Scientist: The target is the RNA-binding protein KhpA from Chloroflexota: MADNQEPKTPEELVKYIASNLVENTDEISIETVEEENKIILRLTVDENDKGKIIGKNGKIAKSIRNVLKLASTKDKNRYILEII

The starting nanobody is: QVQLVETGGGLVQPGGSLRLSCTASGFSLSDYGTNWVRQAPGKGLEWLSGISDPGDIIYYADSVKGRFTISRDNAKNTLYLQMNSLQPDDTAVYFCAKLPDKGSETMDPDAFDIWGQGTQVTVSS

Folding the sequences together gives this model.
């Protein structure tokens, strides 16, 4: 990954954050699904790494949410994160 | 007096589908993370899926991803679990449960404070 480049899209941002949190980076994948009034980002991670994406008391998940809200303001899309 | 009540369980053939409902009384589901958990005969609790209090983050266990879908209708104060492609090893009592604090998220059932009484799902030919 180009570690000194900022992610350009919400999809890239979520993948970037996840790759810095998990042990098994080879299992990370992300899929974007567009629906009527929302965009679903489906983040696949190894089962043992799901807790790391959520973080203690959901703090990491909440931080990801705040970043996606900022992206929503710029492109007027509602984002849903699914961790599978 | 807060309460969660599950409905929609029953007997279904392998490959079938069911939709479970969990209706909350005494509090709003949109204020808390809410989850589905199951307990198969003779087994421990298995967390299945959760949805955050705003509804913008959704989690699935590997055992059910692609087959089960969690959703919530805030107007009806009801949590749903759509279960497709059911197999005999999905036979269990299914519970909904909530987290005690606004904004909390976890996959650990020990952290849940309010539980429904459960609904039986039996998958058998």

Colleague: All the structures and effects here are computed predictions, with no binding measurements behind them.

Scientist: Numbering sequentially along each chain, what does P54E in the binder's CDR2 do?

Colleague: Predicted affinity rises sharply. Pro54 rests against the target's Arg65. Glu54 keeps that contact and adds salt bridges to Arg65 and Lys69 on a target helix, plus a backbone hydrogen bond with Arg78. Pairing an acid with this basic patch probably outweighs the lost contact between binder Ile57 and target Leu81. This mutant becomes the working design.

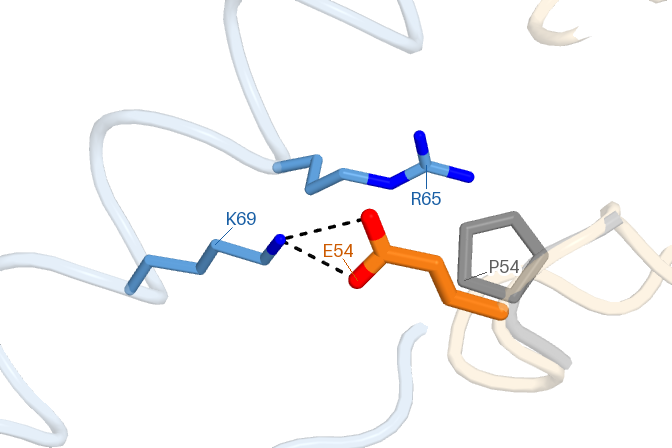
P54E beside target Arg65 and Lys69, with the old side chain gray, the new one orange and target residues blue. Only one of the repeated predictions is pictured each time, with dashes for its possible hydrogen bonds; some don't hold up in repeat predictions, and the text doesn't count them.

Scientist: What about E54A at the same position?

Colleague: That is expected to hurt badly. Alanine loses both salt bridges and the hydrogen bond, and only grazes target Arg65 and Arg78. This supports the idea that glutamate's charge and reach matter, and Glu54 stays.

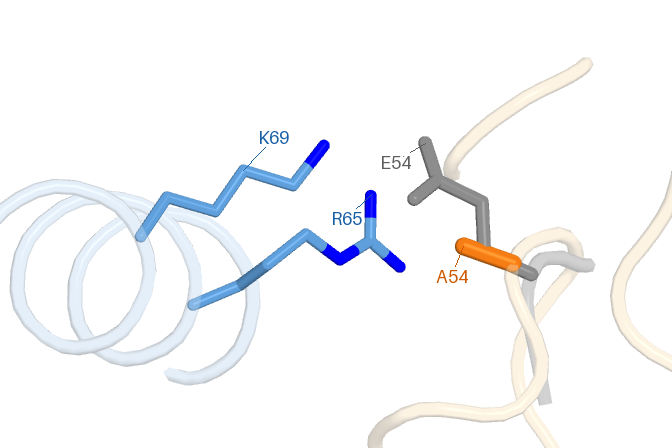
E54A near target Arg65 and Lys69.

Scientist: How does G33S/K102P/E105L fare, spanning CDR1 and CDR3?

Colleague: It is expected to help, and all three mutations enter the working design. Binder positions 33 and 102 make no lasting target contact before or after. Leu105 keeps Glu105's packing and backbone hydrogen bond with Gly58 in a target loop, and adds a backbone bond to neighboring Asn57. That may contribute, but no single mutation can take the credit.

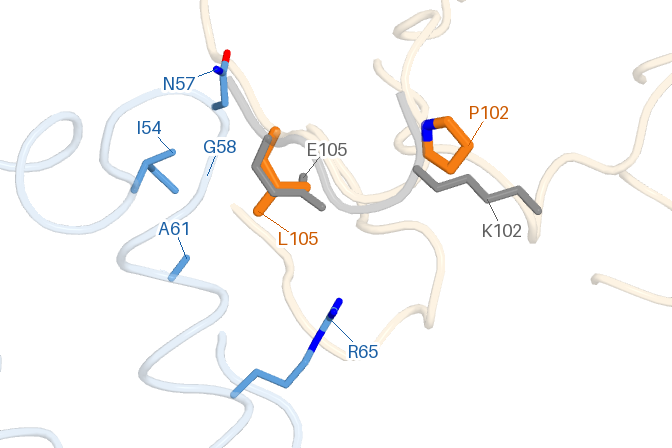
E105L and K102P with target Asn57, Gly58 and Ala61.

Scientist: And E54G/M107G/A111G?

Colleague: Predicted affinity falls steeply. Gly54 cannot form the salt bridges, and in CDR3, Gly107 gives up methionine's contact with target Lys50, just brushing target Ile54. Position 111 has no stable contact either way. Packing also shifts elsewhere. The result fits E54A, though the extra glycines may also loosen the loops.

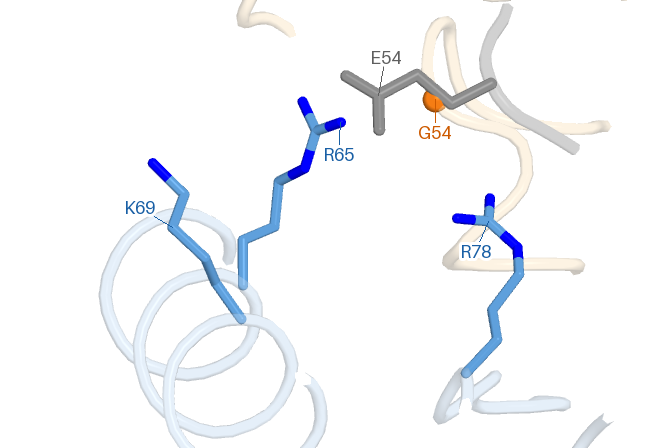
E54G with target Arg65, Lys69 and Arg78.

Scientist: What happens with two aromatics, I58F/L105Y?

Colleague: The pair is expected to hurt considerably. Phe58 in CDR2 retains isoleucine's contacts along the target strand from Ile80 to Ile83, and Tyr105 adds packing against target Ala61 and Lys62. However, binder Glu54 loses its hydrogen bond with target Arg78, and binder Tyr59 leaves target Ile83. The bulkier rings may disturb the surrounding fit.

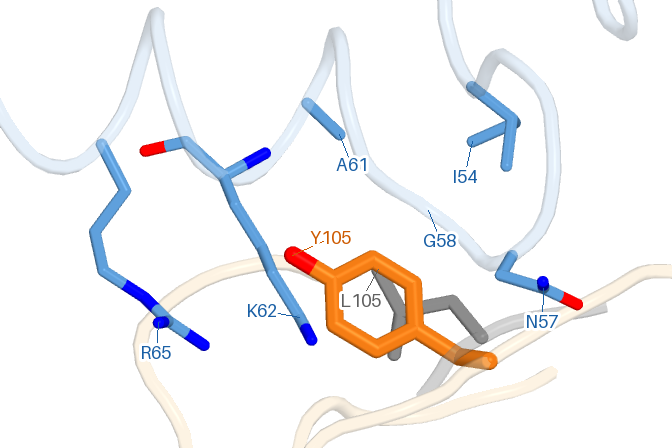
L105Y with target Gly58, Ala61 and Lys62.

Scientist: How about S52T/G55E/I57V, all in CDR2?

Colleague: There is a large fall in predicted affinity. Thr52 presses closer to target Arg65 than serine does, while Glu55, like glycine, only skims the target. The shorter Val57 loses target Ala61. Binder Glu54 also loses its packing and salt bridge with Arg65, so disruption around that arginine is a plausible cause.

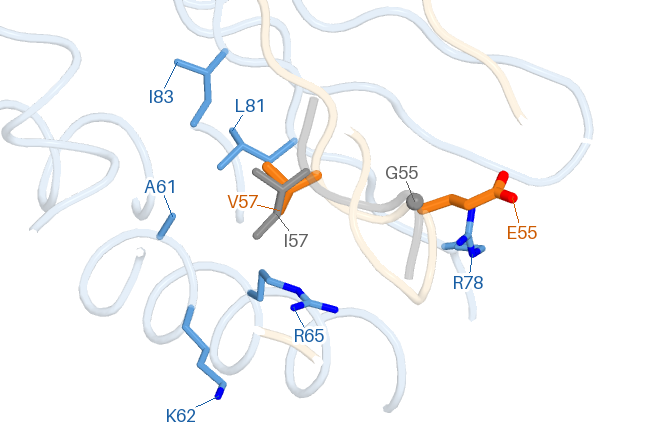
I57V and G55E with target Ala61, Arg65 and Arg78.

Scientist: What does L105W do by itself?

Colleague: Predicted affinity drops a long way. Tryptophan lies against target Gly58, Ala61, Lys62 and Arg65, but the backbone hydrogen bonds to Asn57 and Gly58 disappear. Binder Ile57 also trades target Arg65 for Leu81. The large ring seems to touch more surface at the cost of displacing the loop's backbone.

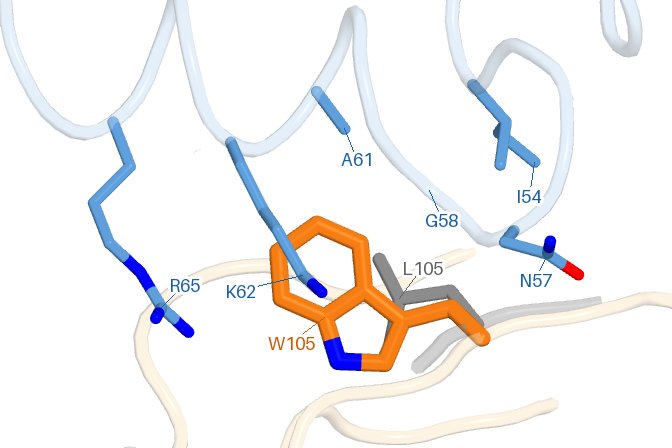
L105W with target Asn57, Gly58, Ala61, Lys62 and Arg65.

Scientist: And I58E?

Colleague: It is expected to hurt a great deal. Glu58 preserves the backbone hydrogen bonds to target Leu81 and Ile83 and still lies against Ile80 and Glu82. It now places a negative charge beside that glutamate, however. Repulsion and the loss of a branched, hydrophobic side chain suited to strand pairing could both matter.

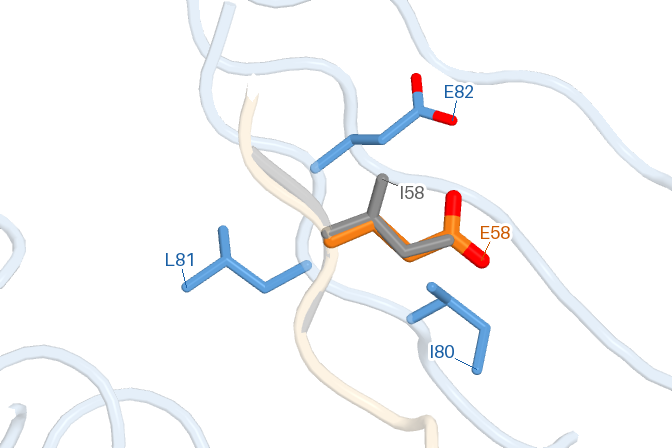
I58E against target Ile80, Leu81 and Glu82.

Scientist: What comes of D53Q/G55W in CDR2?

Colleague: Predicted affinity falls heavily. In the working design, Asp53 forms a salt bridge with target Arg65, and Gly55 lightly touches target Arg78 and Ile80. The mutant cannot be placed reliably on the target, so its contacts are unknown. Losing the acid or crowding the loop are only possible explanations.

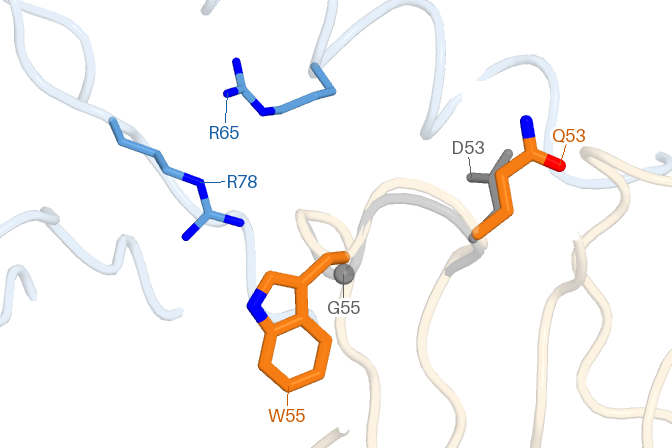
G55W and D53Q with target Arg65 and Arg78.

Scientist: Suppose three starting residues return, with E54P/P102K/L105E?

Colleague: That is expected to hurt severely. Pro54 still touches target Arg65 but loses both salt bridges. Glu105 makes its own bridge to Arg65, yet lacks leucine's backbone bonds to target Asn57 and Gly58. Position 102 still has no regular contact. The new bridge apparently cannot make up for the losses.

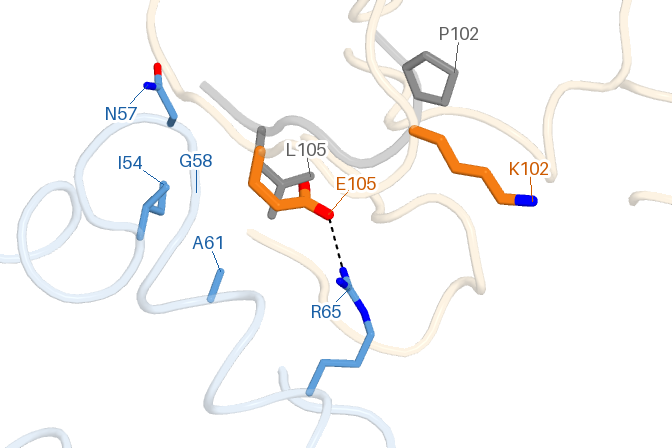
L105E and P102K with target Asn57, Gly58 and Arg65.

Scientist: What about I58K/L105E?

Colleague: Predicted affinity falls sharply. Lys58 keeps isoleucine's strand contacts but forms no salt bridge with target Glu82, despite the opposite charge. Glu105 loses the backbone bonds and only grazes target Asn57, Gly58 and Lys62. That looser CDR3 contact could explain the fall, so lysine cannot be judged separately.

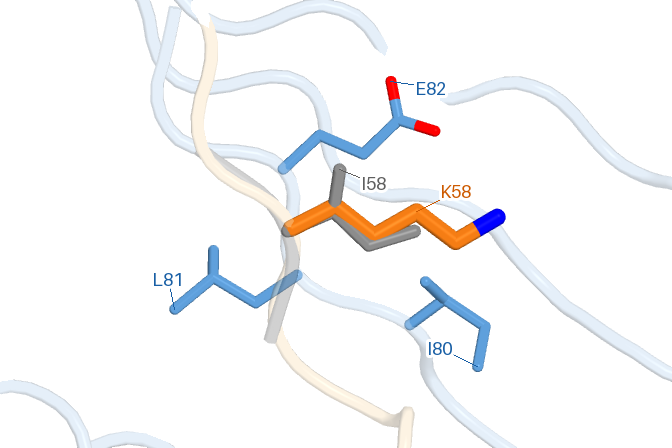
I58K against target Ile80, Leu81 and Glu82.

Scientist: How does D53K/D56I do in CDR2?

Colleague: It is expected to hurt. Both aspartates form salt bridges with target Arg65, whereas their replacements merely lean on it. Ile56 keeps the backbone bond to target Leu81 and reaches Leu68 and Lys69, but binder Glu54 loses its Arg65 bridge too. The added packing seems a poor exchange for the charge pairs.

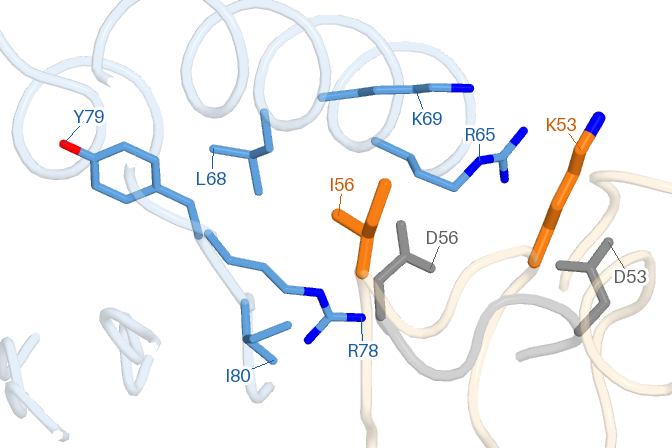
D56I and D53K with target Arg65, Leu68 and Lys69.

Scientist: And E54Y?

Colleague: Predicted affinity falls. Tyrosine retains the packing against target Arg65 and the backbone hydrogen bond with Arg78, but neither salt bridge. Those surviving contacts may be why it costs less than alanine, while the remaining gap points to the value of the charge.

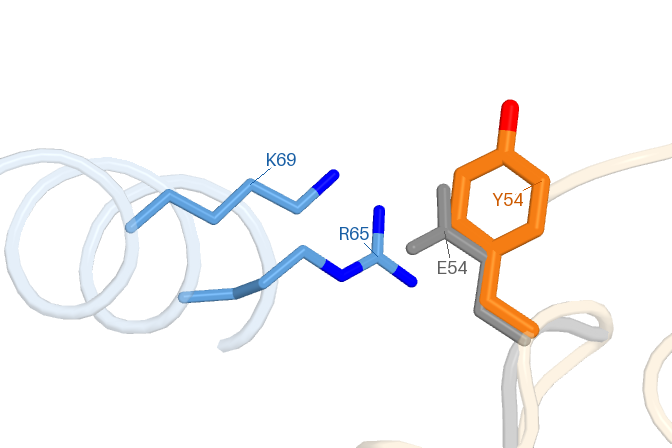
E54Y beside target Arg65 and Lys69.

Scientist: What does D56V do alone?

Colleague: This one is expected to hurt greatly. Val56 keeps the backbone bond to target Leu81 and gains Leu68 and Lys69, but gives up the Arg65 salt bridge. CDR3 also loses hydrogen bonds with target Lys62 and Asn57. As a single mutation, it gives more direct evidence that this site prefers aspartate.

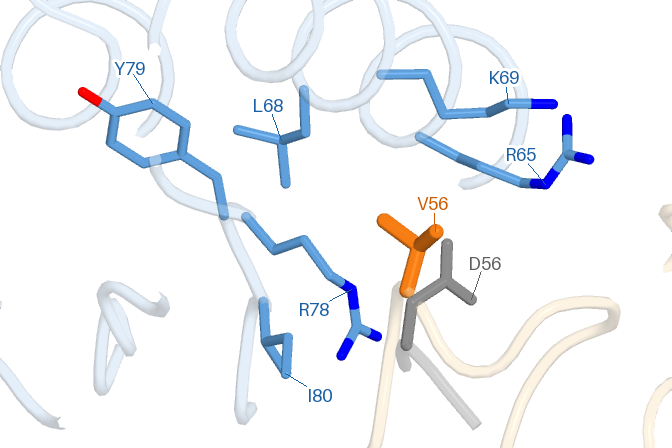
D56V with target Arg65, Leu68 and Lys69.

Scientist: Further along CDR2, what about Y59R?

Colleague: Predicted affinity drops steeply. Tyr59 sits against target Ile54 and Ile83, a hydrophobic patch spanning a helix and a strand. A charged arginine probably suits that surface poorly, though the mutant's modelled position is too uncertain to show what it touches.

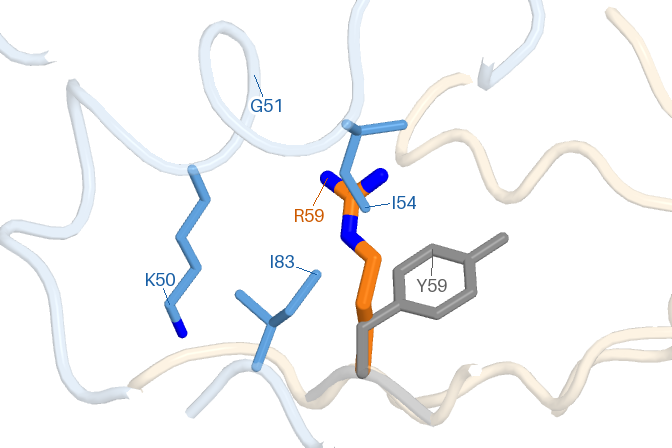
Y59R laid onto the working design's pose, with target Lys50, Ile54 and Ile83.

Scientist: And G55D/I57L/Y59N?

Colleague: Together they are expected to hurt substantially. They replace the flexible Gly55, reshape the side chain lying against target Ala61 and Arg65, and remove the ring covering target Ile54 and Ile83. No dependable arrangement of the complex emerges, so contacts cannot tell us which change is responsible.

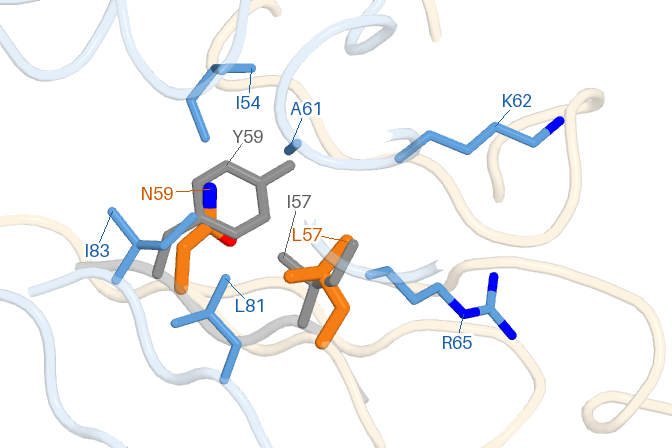
I57L and Y59N with target Ile54, Ala61, Arg65 and Ile83.

Scientist: What happens with D53S/D56I?

Colleague: Predicted affinity falls by a wide margin. Both positions lose their salt bridges to target Arg65, and Ser53 has no lasting contact. Ile56 again reaches target Leu68 and Lys69, while CDR3 loses contacts. Since Lys53 does less harm than Ser53 alongside the same isoleucine, charge alone cannot explain position 53, and packing against Arg65 may count too.

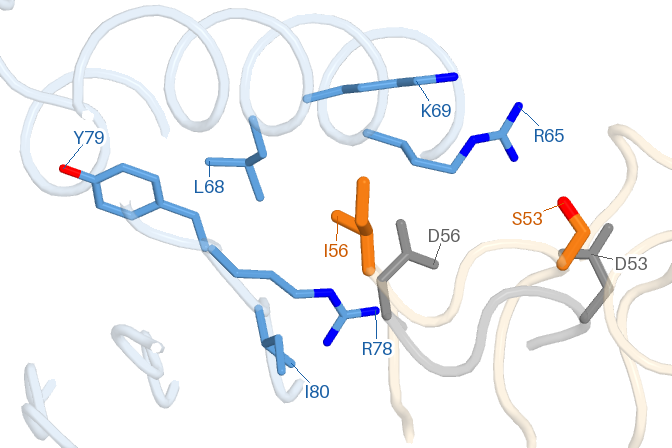
D56I and D53S with target Arg65, Leu68 and Lys69.

Scientist: How does Y59W/L105M fare?

Colleague: Predicted affinity rises, and this mutant becomes the working design. Trp59 covers target Ile54 and Ile83 as tyrosine does, with a larger hydrophobic face. Met105 loses the backbone bond to target Asn57 but keeps the one to Gly58 and adds packing against Ala61 and Lys62. Its flexible chain may fit there more easily than a ring, though either mutation could supply the gain.

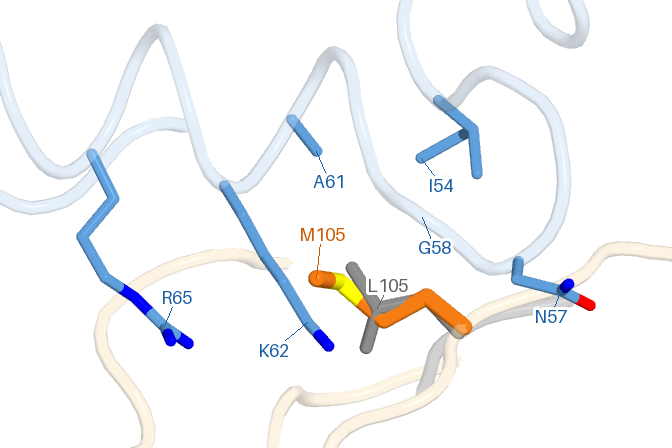
L105M with target Asn57, Gly58, Ala61 and Lys62.

Scientist: Which design is best overall?

Colleague: That one, which carries G33S/P54E/Y59W/K102P/E105M relative to the start. Its predicted affinity is far higher than the starting nanobody's, and its interface is modelled with confidence. Its sequence is: QVQLVETGGGLVQPGGSLRLSCTASGFSLSDYSTNWVRQAPGKGLEWLSGISDEGDIIWYADSVKGRFTISRDNAKNTLYLQMNSLQPDDTAVYFCAKLPDPGSMTMDPDAFDIWGQGTQVTVSS

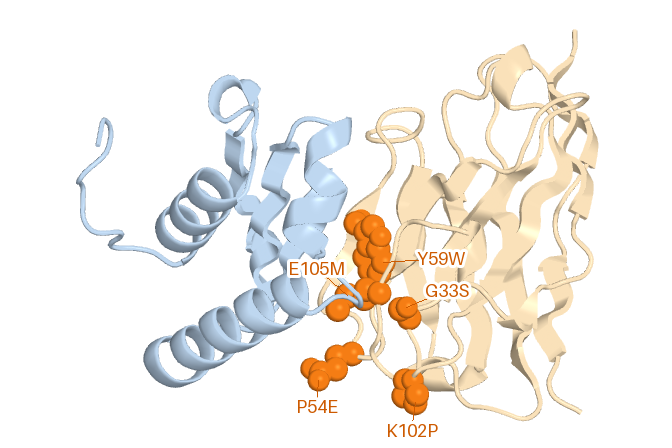
The whole final complex, with the target pale blue, the binder pale orange and side chains that differ from the start as orange spheres.

Scientist: So what does this target want from a binder?

Colleague: The predictions favor an acidic CDR2 cluster of Asp53, Glu54 and Asp56 around target Arg65, with Glu54 also reaching Lys69. Single mutations support Glu54 and Asp56 most directly.

Beside that cluster, binder residues 56, 58 and 60 pair through their backbones with the target strand at Leu81 and Ile83. The favored designs keep hydrophobic Ile57 and Ile58, a small Gly55, and tyrosine or tryptophan at 59 over target Ile54 and Ile83. The framework joins in, with Asp62 bridging to target Lys50 and binder Tyr60 and Lys65 resting on target Ile84, although no mutant tests those positions.

In CDR3, the predictions lean toward leucine or methionine at 105, with its backbone bonded to target Gly58, and the best design keeps Met107 against target Lys50. That evidence comes mostly from combined mutations.

They argue against removing the CDR2 acids, putting an acid at 58 beside target Glu82, placing arginine at 59 or placing tryptophan at 105. Extra packing is generally not expected to help when it costs the salt bridges to target Arg65.